User: The target is an ArsR family transcriptional regulator from archaea, possibly just one domain of it, and the binder is a 68-residue minibinder.

Target: MNLEKLRDDFEGDVENIRRIYMATKKVRITIRSLKESSEEFKEVAREIDKGIFKPRTPTIGFENFDVYIRAFTPKRMELLQKIISKKPKTISELARITNRDFKNVHSDIKLLEEYDLVKLKKTNSGLMPVALYDEIDIDIKISLTM

Starting binder: QEEISAERLLRLARRGIFAFTDGVYEAFYRVAQRRGISVVDLFDELEREGENPAAPRAFVLELLEEDD

Computed backbone of the complex, before any changes:
């Protein structure tokens, strides 16, 4: 047995898993229960267990509409839009661009970072907010059954 | 610091946010490989412990601690 080949196979699988989401900078946001999210996870996991690494759009699920609305306020969506379009170099610049108080913008950015939508990158000028995705598809299905 | 961690996943899950992004599948694969089981089997085991938010944390943290 070749130990280098075994190590190469493992690292190759890890790299393929990292590529499982498409190179496009798109994320899908939806309202999806824990059960639905678990079923989607297991579908991908079955493919990985078979050595199948298909590109997929990453998805962030919010359990219900209340959770979604509290996370995606209009002011936070504006921050995302400005980060993508203006690419401010610091949180202070972003606060100035949006005409908002620094403390409130910093707090919103920390929440967006926790939701995996923004990353704070250390630079010589301070902390730079970087959008992880430049397109967000919001897919909310509403059943109107009586 | 918290790019991929069980603590972040648990905080999000407790608030009803299921962000299976950023190499979560990689983290599960690493733990599954060390235990000699499939990723599906690992998730099923953790799902059976779904009322205990610490169980997935223990498995992921065990794997991540080997990276210093």
């Amino acid at each position: 047995m070749n130990l280098e080949k075994l190590r190469d196979d493992f690292e190759g699988d890890v790299e393929n898993i990292r590529r499982i989401y498409m190179a496009t900078k798109k994320v899908r946001i939806t309202i999806r229960s824990l059960k639905e999210s678990s079923e989607e996870f297991k579908e991908v996991a079955r493919e990985i267990d078979k050595g199948i690494f298909k590109p997929r759009t990453p998805t962030i699920g919010f359990e219900n509409f209340d959770v979604y609305i509290r996370a995606f306020t209009p002011k936070r969506m504006e921050l995302l839009q400005k980060i993508i379009s203006k690419k401010p170099k610091t949180i202070s610049e972003l606060a100035r661009i949006t005409n908002r108080d620094f403390k409130n913008v910093h707090s919103d950015i920390k929440l967006l970072e926790e939701y995996d939508l923004v990353k704070l990158k250390k630079t010589n000028s301070g902390l730079m907010p970087v959008a992880l995705y430049d397109e967000i598809d919001i897919d909310i299905k509403i059943s109107l059954t009586m | 610091q918290e790019e991929i961690s069980a603590e972040r996943l648990l905080r999000l899950a407790r608030r009803g946010i299921f962000a299976f992004t950023d190499g979560v599948y990689e983290a599960f694969y690493r733990v599954a490989q060390r235990r000699g089981i499939s990723v599906v089997d690992l998730f099923d085991e953790l799902e059976r412990e779904g009322e205990n938010p610490a169980a997935p944390r223990a498995f992921v943290l065990e794997l991540l601690e080997e990276d210093d």

What is the site like?

Advisor: The target offers a strand, Thr59 to Phe62, a helical surface with hydrophobic Phe41, Val44 and Ile48, and acidic Glu114 and Asp116. The binder pairs its own strand with the target's and brings three helices against the surrounding surface. All structures and binding effects here are computed estimates, untested by experiment.

User: With that binder as the template, what does Ser5Thr/Arg8Lys/Tyr25Phe do?

Advisor: It is expected to reduce affinity. In the binder's first helix, position 5 makes no steady contact either way, and Lys8 keeps the salt bridge to target Asp116 while adding contacts with Glu114. In the second helix, Phe25 lacks tyrosine's hydroxyl and loses target Tyr21. The pose shifts, which may offset lysine's gains.

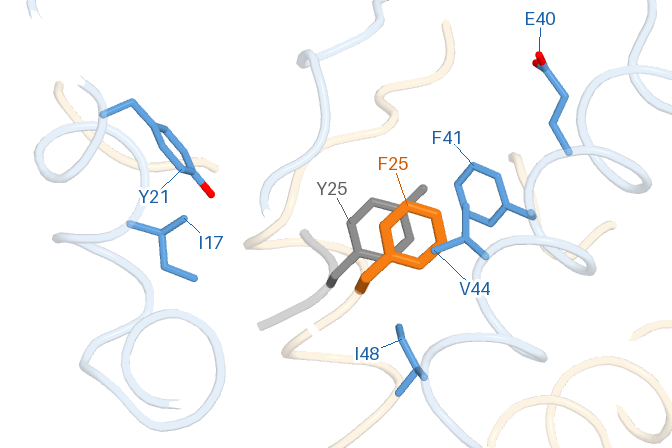
Tyr25Phe near target Tyr21, Phe41, Val44 and Ile48, with the old side chain gray, the new one orange and target residues blue. The close-ups each come from a single predicted structure, whose polar contacts are dashed; the text follows the consensus of the predictions, so the two can differ.

User: What about Arg15Ile/Thr21Ile/Glu47Ile?

Advisor: Affinity is expected to fall. Isoleucine cannot reproduce the polar contacts it replaces: salt bridges from the binder's first-helix Arg15 to target Glu114 and third-helix Glu47 to target Lys42, and a hydrogen bond from its loop Thr21 to target Asp116.

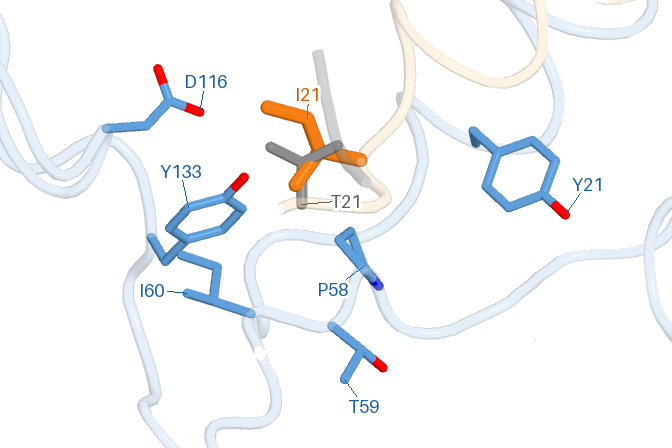
Thr21Ile beside target Pro58, Ile60 and Asp116.

User: And Phe18Tyr/Tyr25Arg/Glu47Asp?

Advisor: This mutant is predicted to reduce affinity. On the binder's strand, Tyr18 gains a hydrogen bond to target Glu63 but loses Ser37. Arg25 gives up target Ile48, and the shorter Asp47 no longer reaches target Lys42. Those losses plausibly outweigh the new bond.

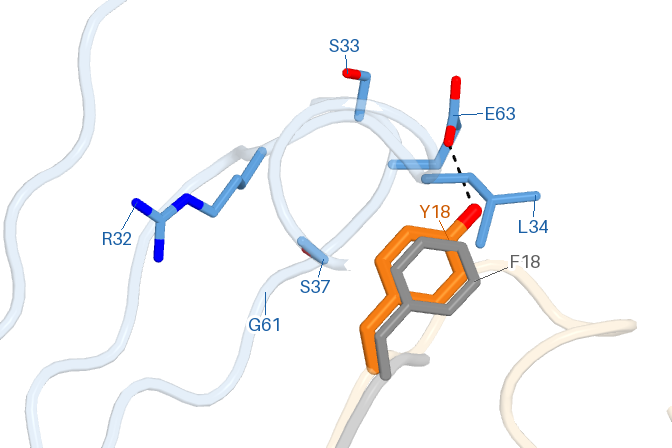
Phe18Tyr with target Leu34, Ser37 and Glu63.

User: How does Asp22Pro/Glu26Met/Tyr29Trp fare?

Advisor: Lower affinity is expected. Pro22 removes a binder loop charge near the similarly charged target Asp116. In the second helix, however, Met26 forfeits the salt bridge to target Arg18, and Trp29 loses target Phe10, Val14 and the hydrogen bond to Asp13, although it reaches Ile48.

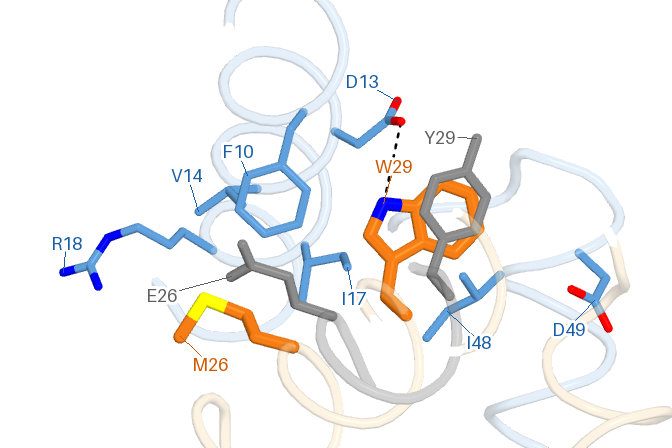
Tyr29Trp and Glu26Met near target Phe10, Asp13, Val14 and Arg18.

User: What happens with Glu3Met/Thr21Ile/Tyr25Asn?

Advisor: The predicted affinity drops. Met3, near the binder's N-terminus, and Ile21 both find target Tyr21, but the hydrogen bond to target Asp116 disappears. Small, polar Asn25 keeps only target Ile48 from the ring's hydrophobic patch, and the pose shifts.

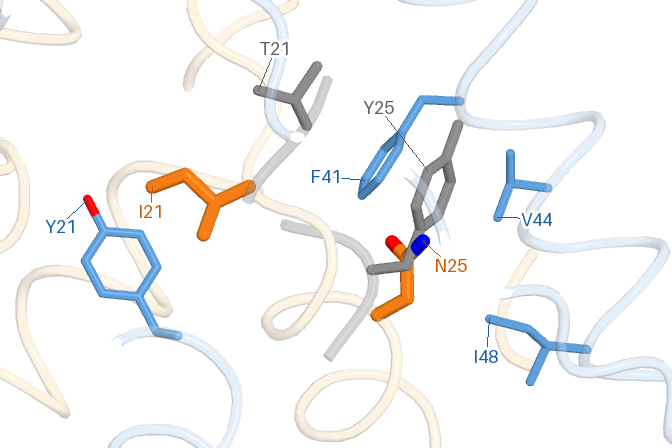
Tyr25Asn and Thr21Ile near target Tyr21, Phe41 and Ile48, with the old binder overlaid on the new pose.

User: And Phe20Ala/Ser38Thr/Phe43Leu?

Advisor: These mutations are expected to reduce affinity. Ala20, on the binder's strand, bonds through its backbone to target Thr59 but loses the ring's contacts with Ser37 and Phe41. Third-helix Leu43 loses target Ser38. Loop Thr38 rests more firmly against target Asp49, apparently without making up the difference.

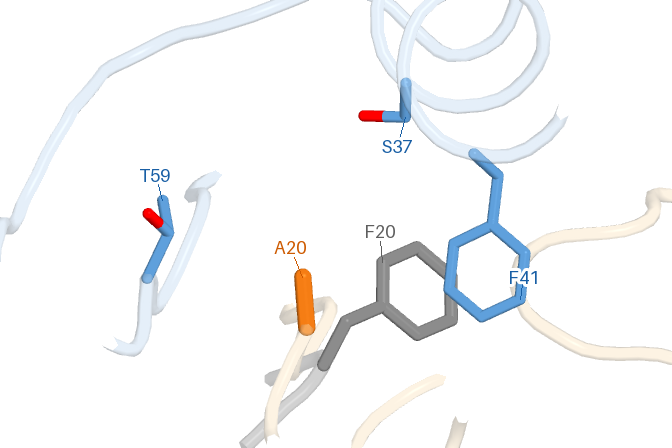
Phe20Ala beside target Ser37, Phe41 and Thr59.

User: What does Arg8Lys/Ser38Thr/Pro53Leu do?

Advisor: It is expected to enhance affinity, and becomes the template. Binder Lys8 keeps the salt bridge to target Asp116, lies against Glu114 and hydrogen bonds to its backbone. Thr38, with its extra methyl, turns a glancing contact with target Asp49 into packing. Loop position 53 makes no steady contact before or after. Lys8 and Thr38 each appeared in a losing mutant, so accompanying changes matter, and none can be credited alone.

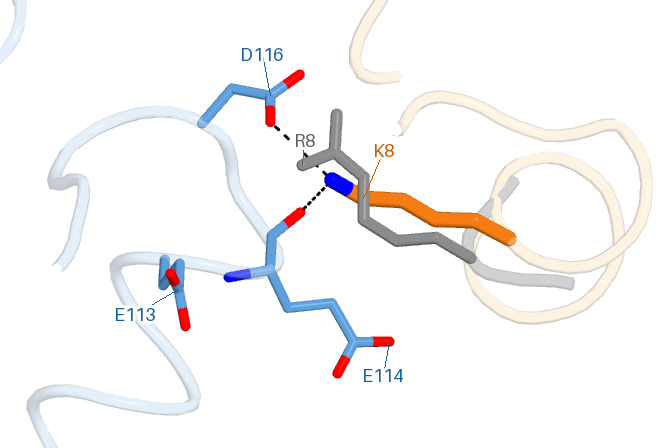
Arg8Lys with target Glu113, Glu114 and Asp116.

User: On that template, what about Phe20Trp/Tyr25Glu/Glu47Asp?

Advisor: A large reduction in affinity is expected, and the pose is too uncertain to read new contacts. Possibly Trp20 is too bulky beside target Phe41, while Glu25 brings a charge to a hydrophobic patch. Asp47 also shortens the side chain that reached target Lys42.

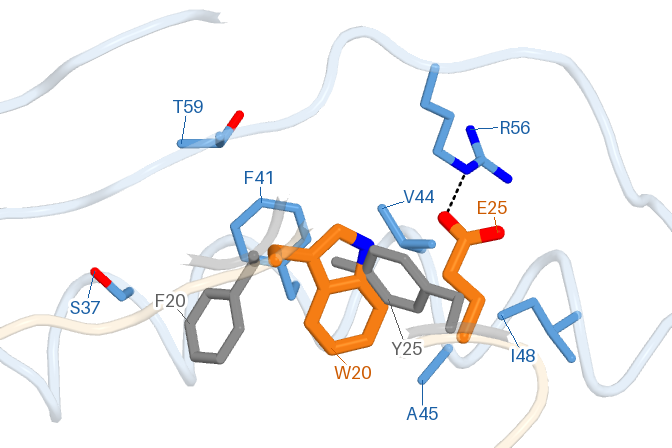
Tyr25Glu and Phe20Trp near target Phe41, Val44 and Ile48.

User: And Val24Gln/Tyr25Leu/Glu47Lys?

Advisor: Predicted affinity falls sharply. Second-helix Gln24 trades a faint contact with target Phe41 for one with Asp116, while Leu25 keeps tyrosine's partners. Lys47 replaces the salt bridge to target Lys42 with a potentially repulsive charge. Binder Phe18 also loses target Ser33, Leu34 and Glu63, so the effects spread beyond the mutated positions.

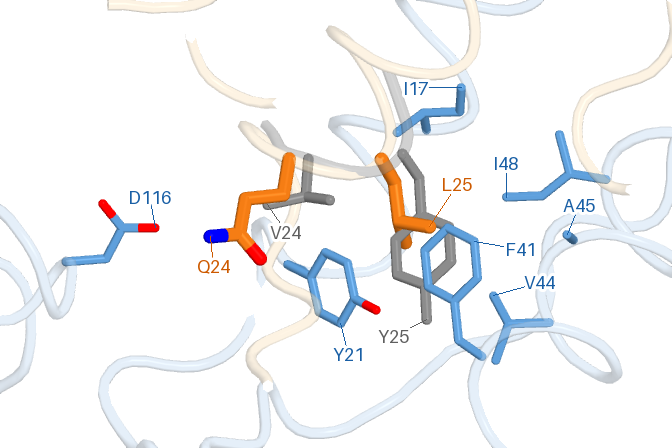
Tyr25Leu and Val24Gln near target Tyr21, Phe41, Ile48 and Asp116.

User: How about Ile4Met/Gly16Leu/Asp44Asn?

Advisor: This combination is expected to reduce affinity. Binder position 4 stays without steady contacts. Leu16, just before the strand, touches target Glu63 and Val67 but loses glycine's backbone hydrogen bond to Glu63, perhaps because the loop needs glycine's flexibility. Neutral Asn44, in the third helix, gives up the salt bridge to target Lys42.

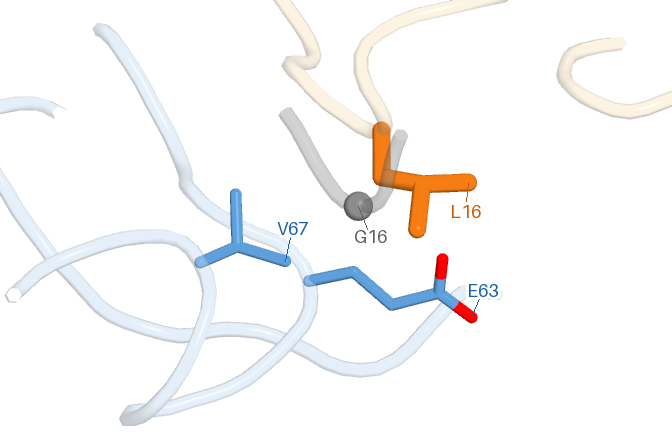
Gly16Leu beside target Glu63 and Val67.

User: What of Ile17Leu/Tyr29Trp/Phe43Leu?

Advisor: Affinity is expected to drop substantially, and no reliable pose emerges. In the template, strand residue Ile17 sits against target Phe62 and Tyr115, Tyr29 hydrogen bonds to target Asp13, and Phe43 covers target Ser38, Phe41 and Lys42. The replacements remain hydrophobic, so shape may matter, but the cause stays uncertain.

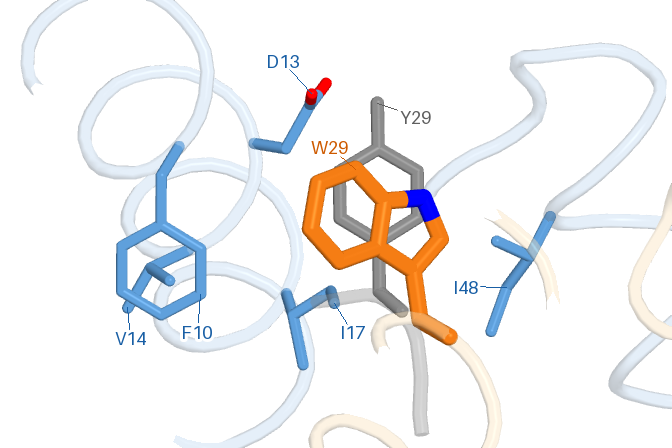
Tyr29Trp near target Phe10, Asp13, Val14 and Ile17.

User: And Lys8Trp/Arg11Glu/Phe20Gly?

Advisor: The prediction is a much reduced affinity. Trp8 and Glu11 remove the first helix's salt bridges to target Asp116 and Glu114, leaving a negative charge near an acidic patch. Gly20 keeps the backbone bond to target Thr59 but has no side chain to pack and may loosen the strand. The pose shifts too.

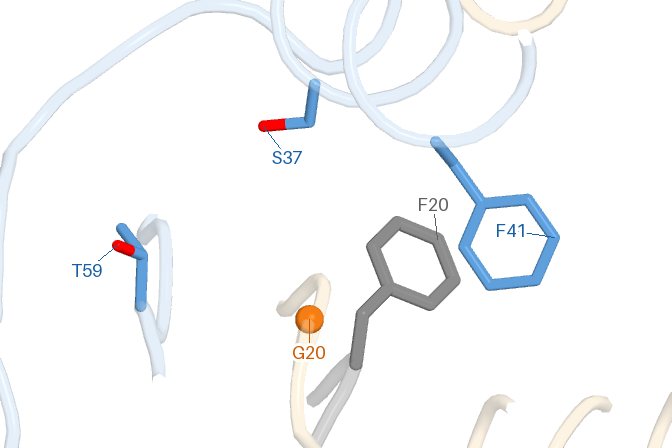
Phe20Gly with target Ser37, Phe41 and Thr59.

User: What does Leu12Lys/Glu26Tyr/Arg30Lys do?

Advisor: It is expected to reduce affinity. First-helix Lys12 gains a salt bridge to target Asp116 but loses Tyr115. Tyr26 exchanges target Val14 and the Arg18 salt bridge for contact with Ile17. Second-helix Lys30 escapes the like charge of target Arg18, yet leaves Phe10 and Val14. Better charge pairing in one place seems insufficient to cover these losses.

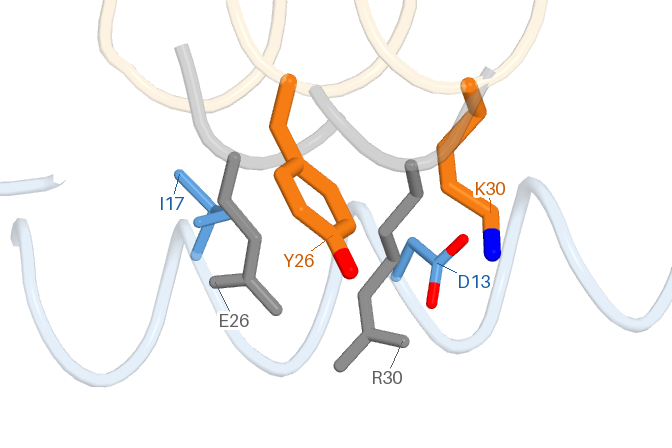
Glu26Tyr and Arg30Lys near target Asp13 and Ile17, with the old binder overlaid on the new pose.

User: And Phe20Trp/Val24Leu/Phe28Val?

Advisor: A steep loss of affinity is predicted. Trp20 retains target Phe41 and Thr59 but loses Ser37. In the binder's second helix, neither Leu24 nor the smaller Val28 holds on to target Phe41. The pose shifts, suggesting that the new shapes fit poorly around that ring.

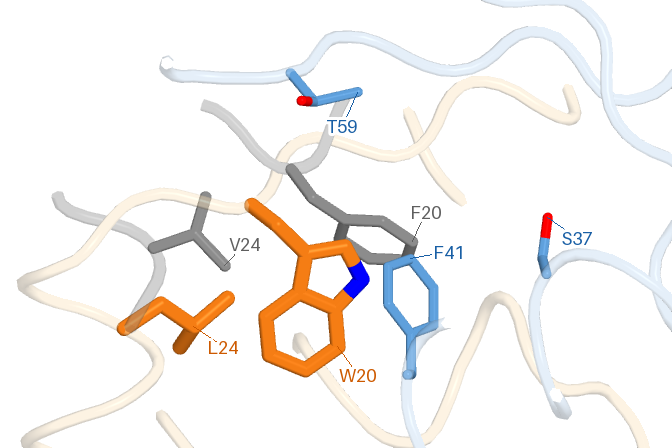
Phe20Trp and Val24Leu near target Ser37, Phe41 and Thr59.

User: What happens with Phe20Thr/Glu47Thr/Leu53Arg?

Advisor: This mutant is expected to enhance affinity and takes over as the template. Thr20, a branched residue well suited to strands, keeps the backbone bond to target Thr59 and adds one to Tyr21. Its predecessor's contact with target Phe41 goes, but binder Leu9 and Phe18 now reach that ring. Arg53 lies against target Leu34 and forms a salt bridge with Glu63, where leucine had no steady partner. Together these may outweigh Thr47's loss of target Ser38 and Lys42.

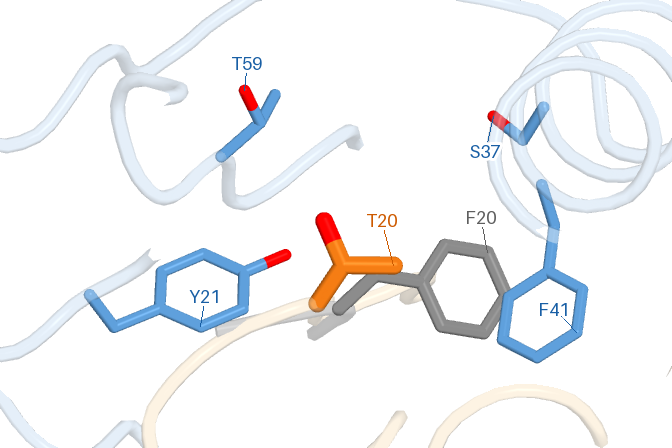
Phe20Thr with target Tyr21, Ser37, Phe41 and Thr59.

User: From there, what about Leu12Asn/Phe43Tyr/Asp44Glu?

Advisor: Affinity is expected to fall a long way. Binder Tyr43 keeps the same partners, and Glu44 preserves the salt bridge to target Lys42. Asn12 hydrogen bonds to the backbone of target Glu114 but abandons packing against it and Tyr115. Binder Leu9 also loses target Phe41. Lost hydrophobic contact may contribute, though it hardly explains the size of the drop.

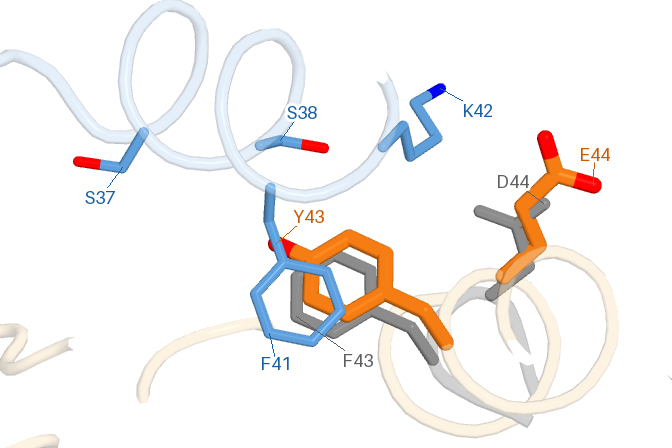
Phe43Tyr and Asp44Glu beside target Ser38, Phe41 and Lys42.

User: And Phe18Trp/Thr20Ala/Gln33Arg?

Advisor: Reduced affinity is predicted. The larger Trp18 adds packing against target Ser38 and Gly61, and second-helix Arg33 stays on target Phe10. But Ala20 loses the backbone bond to target Thr59, and binder Arg53 leaves target Leu34. Extra bulk may not compensate for poorer strand pairing.

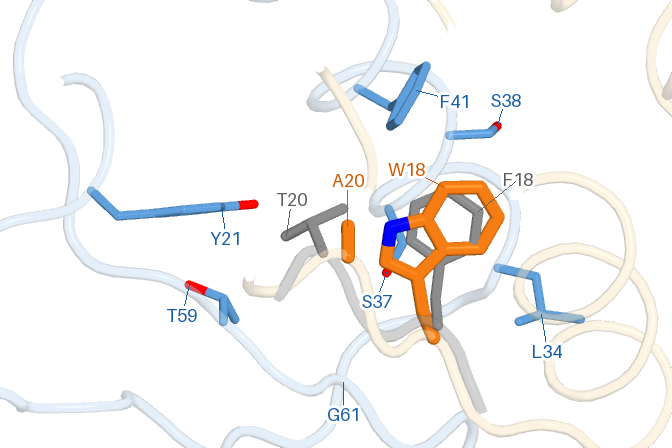
Phe18Trp and Thr20Ala near target Leu34, Ser38, Phe41 and Thr59.

User: How does Glu3Ala/Arg11Thr/Phe43Leu fare?

Advisor: It is expected to reduce affinity greatly. Binder position 3 has no steady contact either way. Thr11 is uncharged and cannot replace the salt bridge to target Glu114, while Leu43 again loses target Ser38. Binder Arg53 also slips off target Leu34. Several losses probably add up.

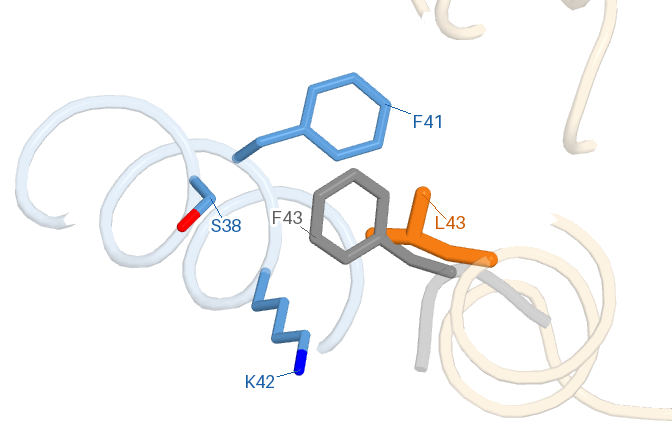
Phe43Leu with target Ser38, Phe41 and Lys42.

User: Which design is best overall?

Advisor: The template carrying Arg8Lys/Phe20Thr/Ser38Thr/Glu47Thr/Pro53Arg relative to the start. Its modelled interface is confident, and its expected affinity is far above the starting binder's.

Final binder: QEEISAEKLLRLARRGIFATTDGVYEAFYRVAQRRGITVVDLFDELTREGENRAAPRAFVLELLEEDD

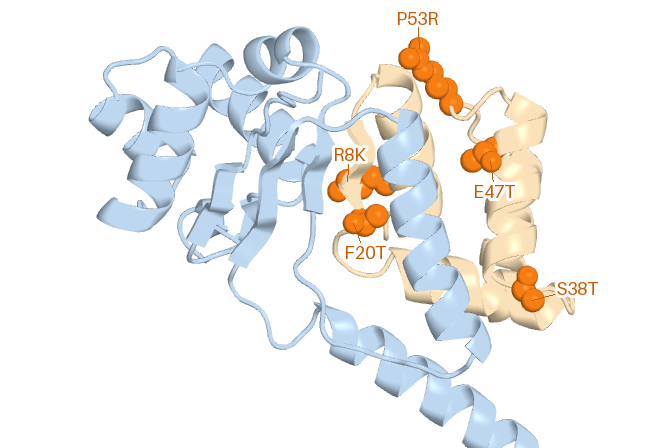
The final complex, with the target pale blue, the binder pale orange and side chains that differ from the start as orange spheres.

User: So what does this target want from a binder?

Advisor: The predictions favor a paired strand flanked by hydrophobic packing and matched charges, although the grouped mutations leave individual contributions uncertain. On the binder, Gly16, Phe18 and Thr20 make backbone bonds to target Glu63, Gly61 and Thr59, with hydrophobic Ile17 against target Phe62 and Tyr115. Binder Leu9, Phe18, Tyr25, Phe28 and Phe43 surround target Phe41, while Leu12 covers target Tyr115 and Tyr29 offers a ring and hydroxyl to the target's Phe10 to Ile17 surface.

Positive binder residues at 8, 11 and 53 suit target Asp116, Glu114 and Glu63, and acidic ones at 26 and 44 suit target Arg18 and Lys42. Threonines at binder 21 and 38 fit against target Asp116 and Asp49.

The predictions argue against replacing binder Tyr25 or Phe43, putting tryptophan at 18, 20 or 29, shrinking 20 to alanine or glycine, making 12 polar, or removing the positive charge at 11.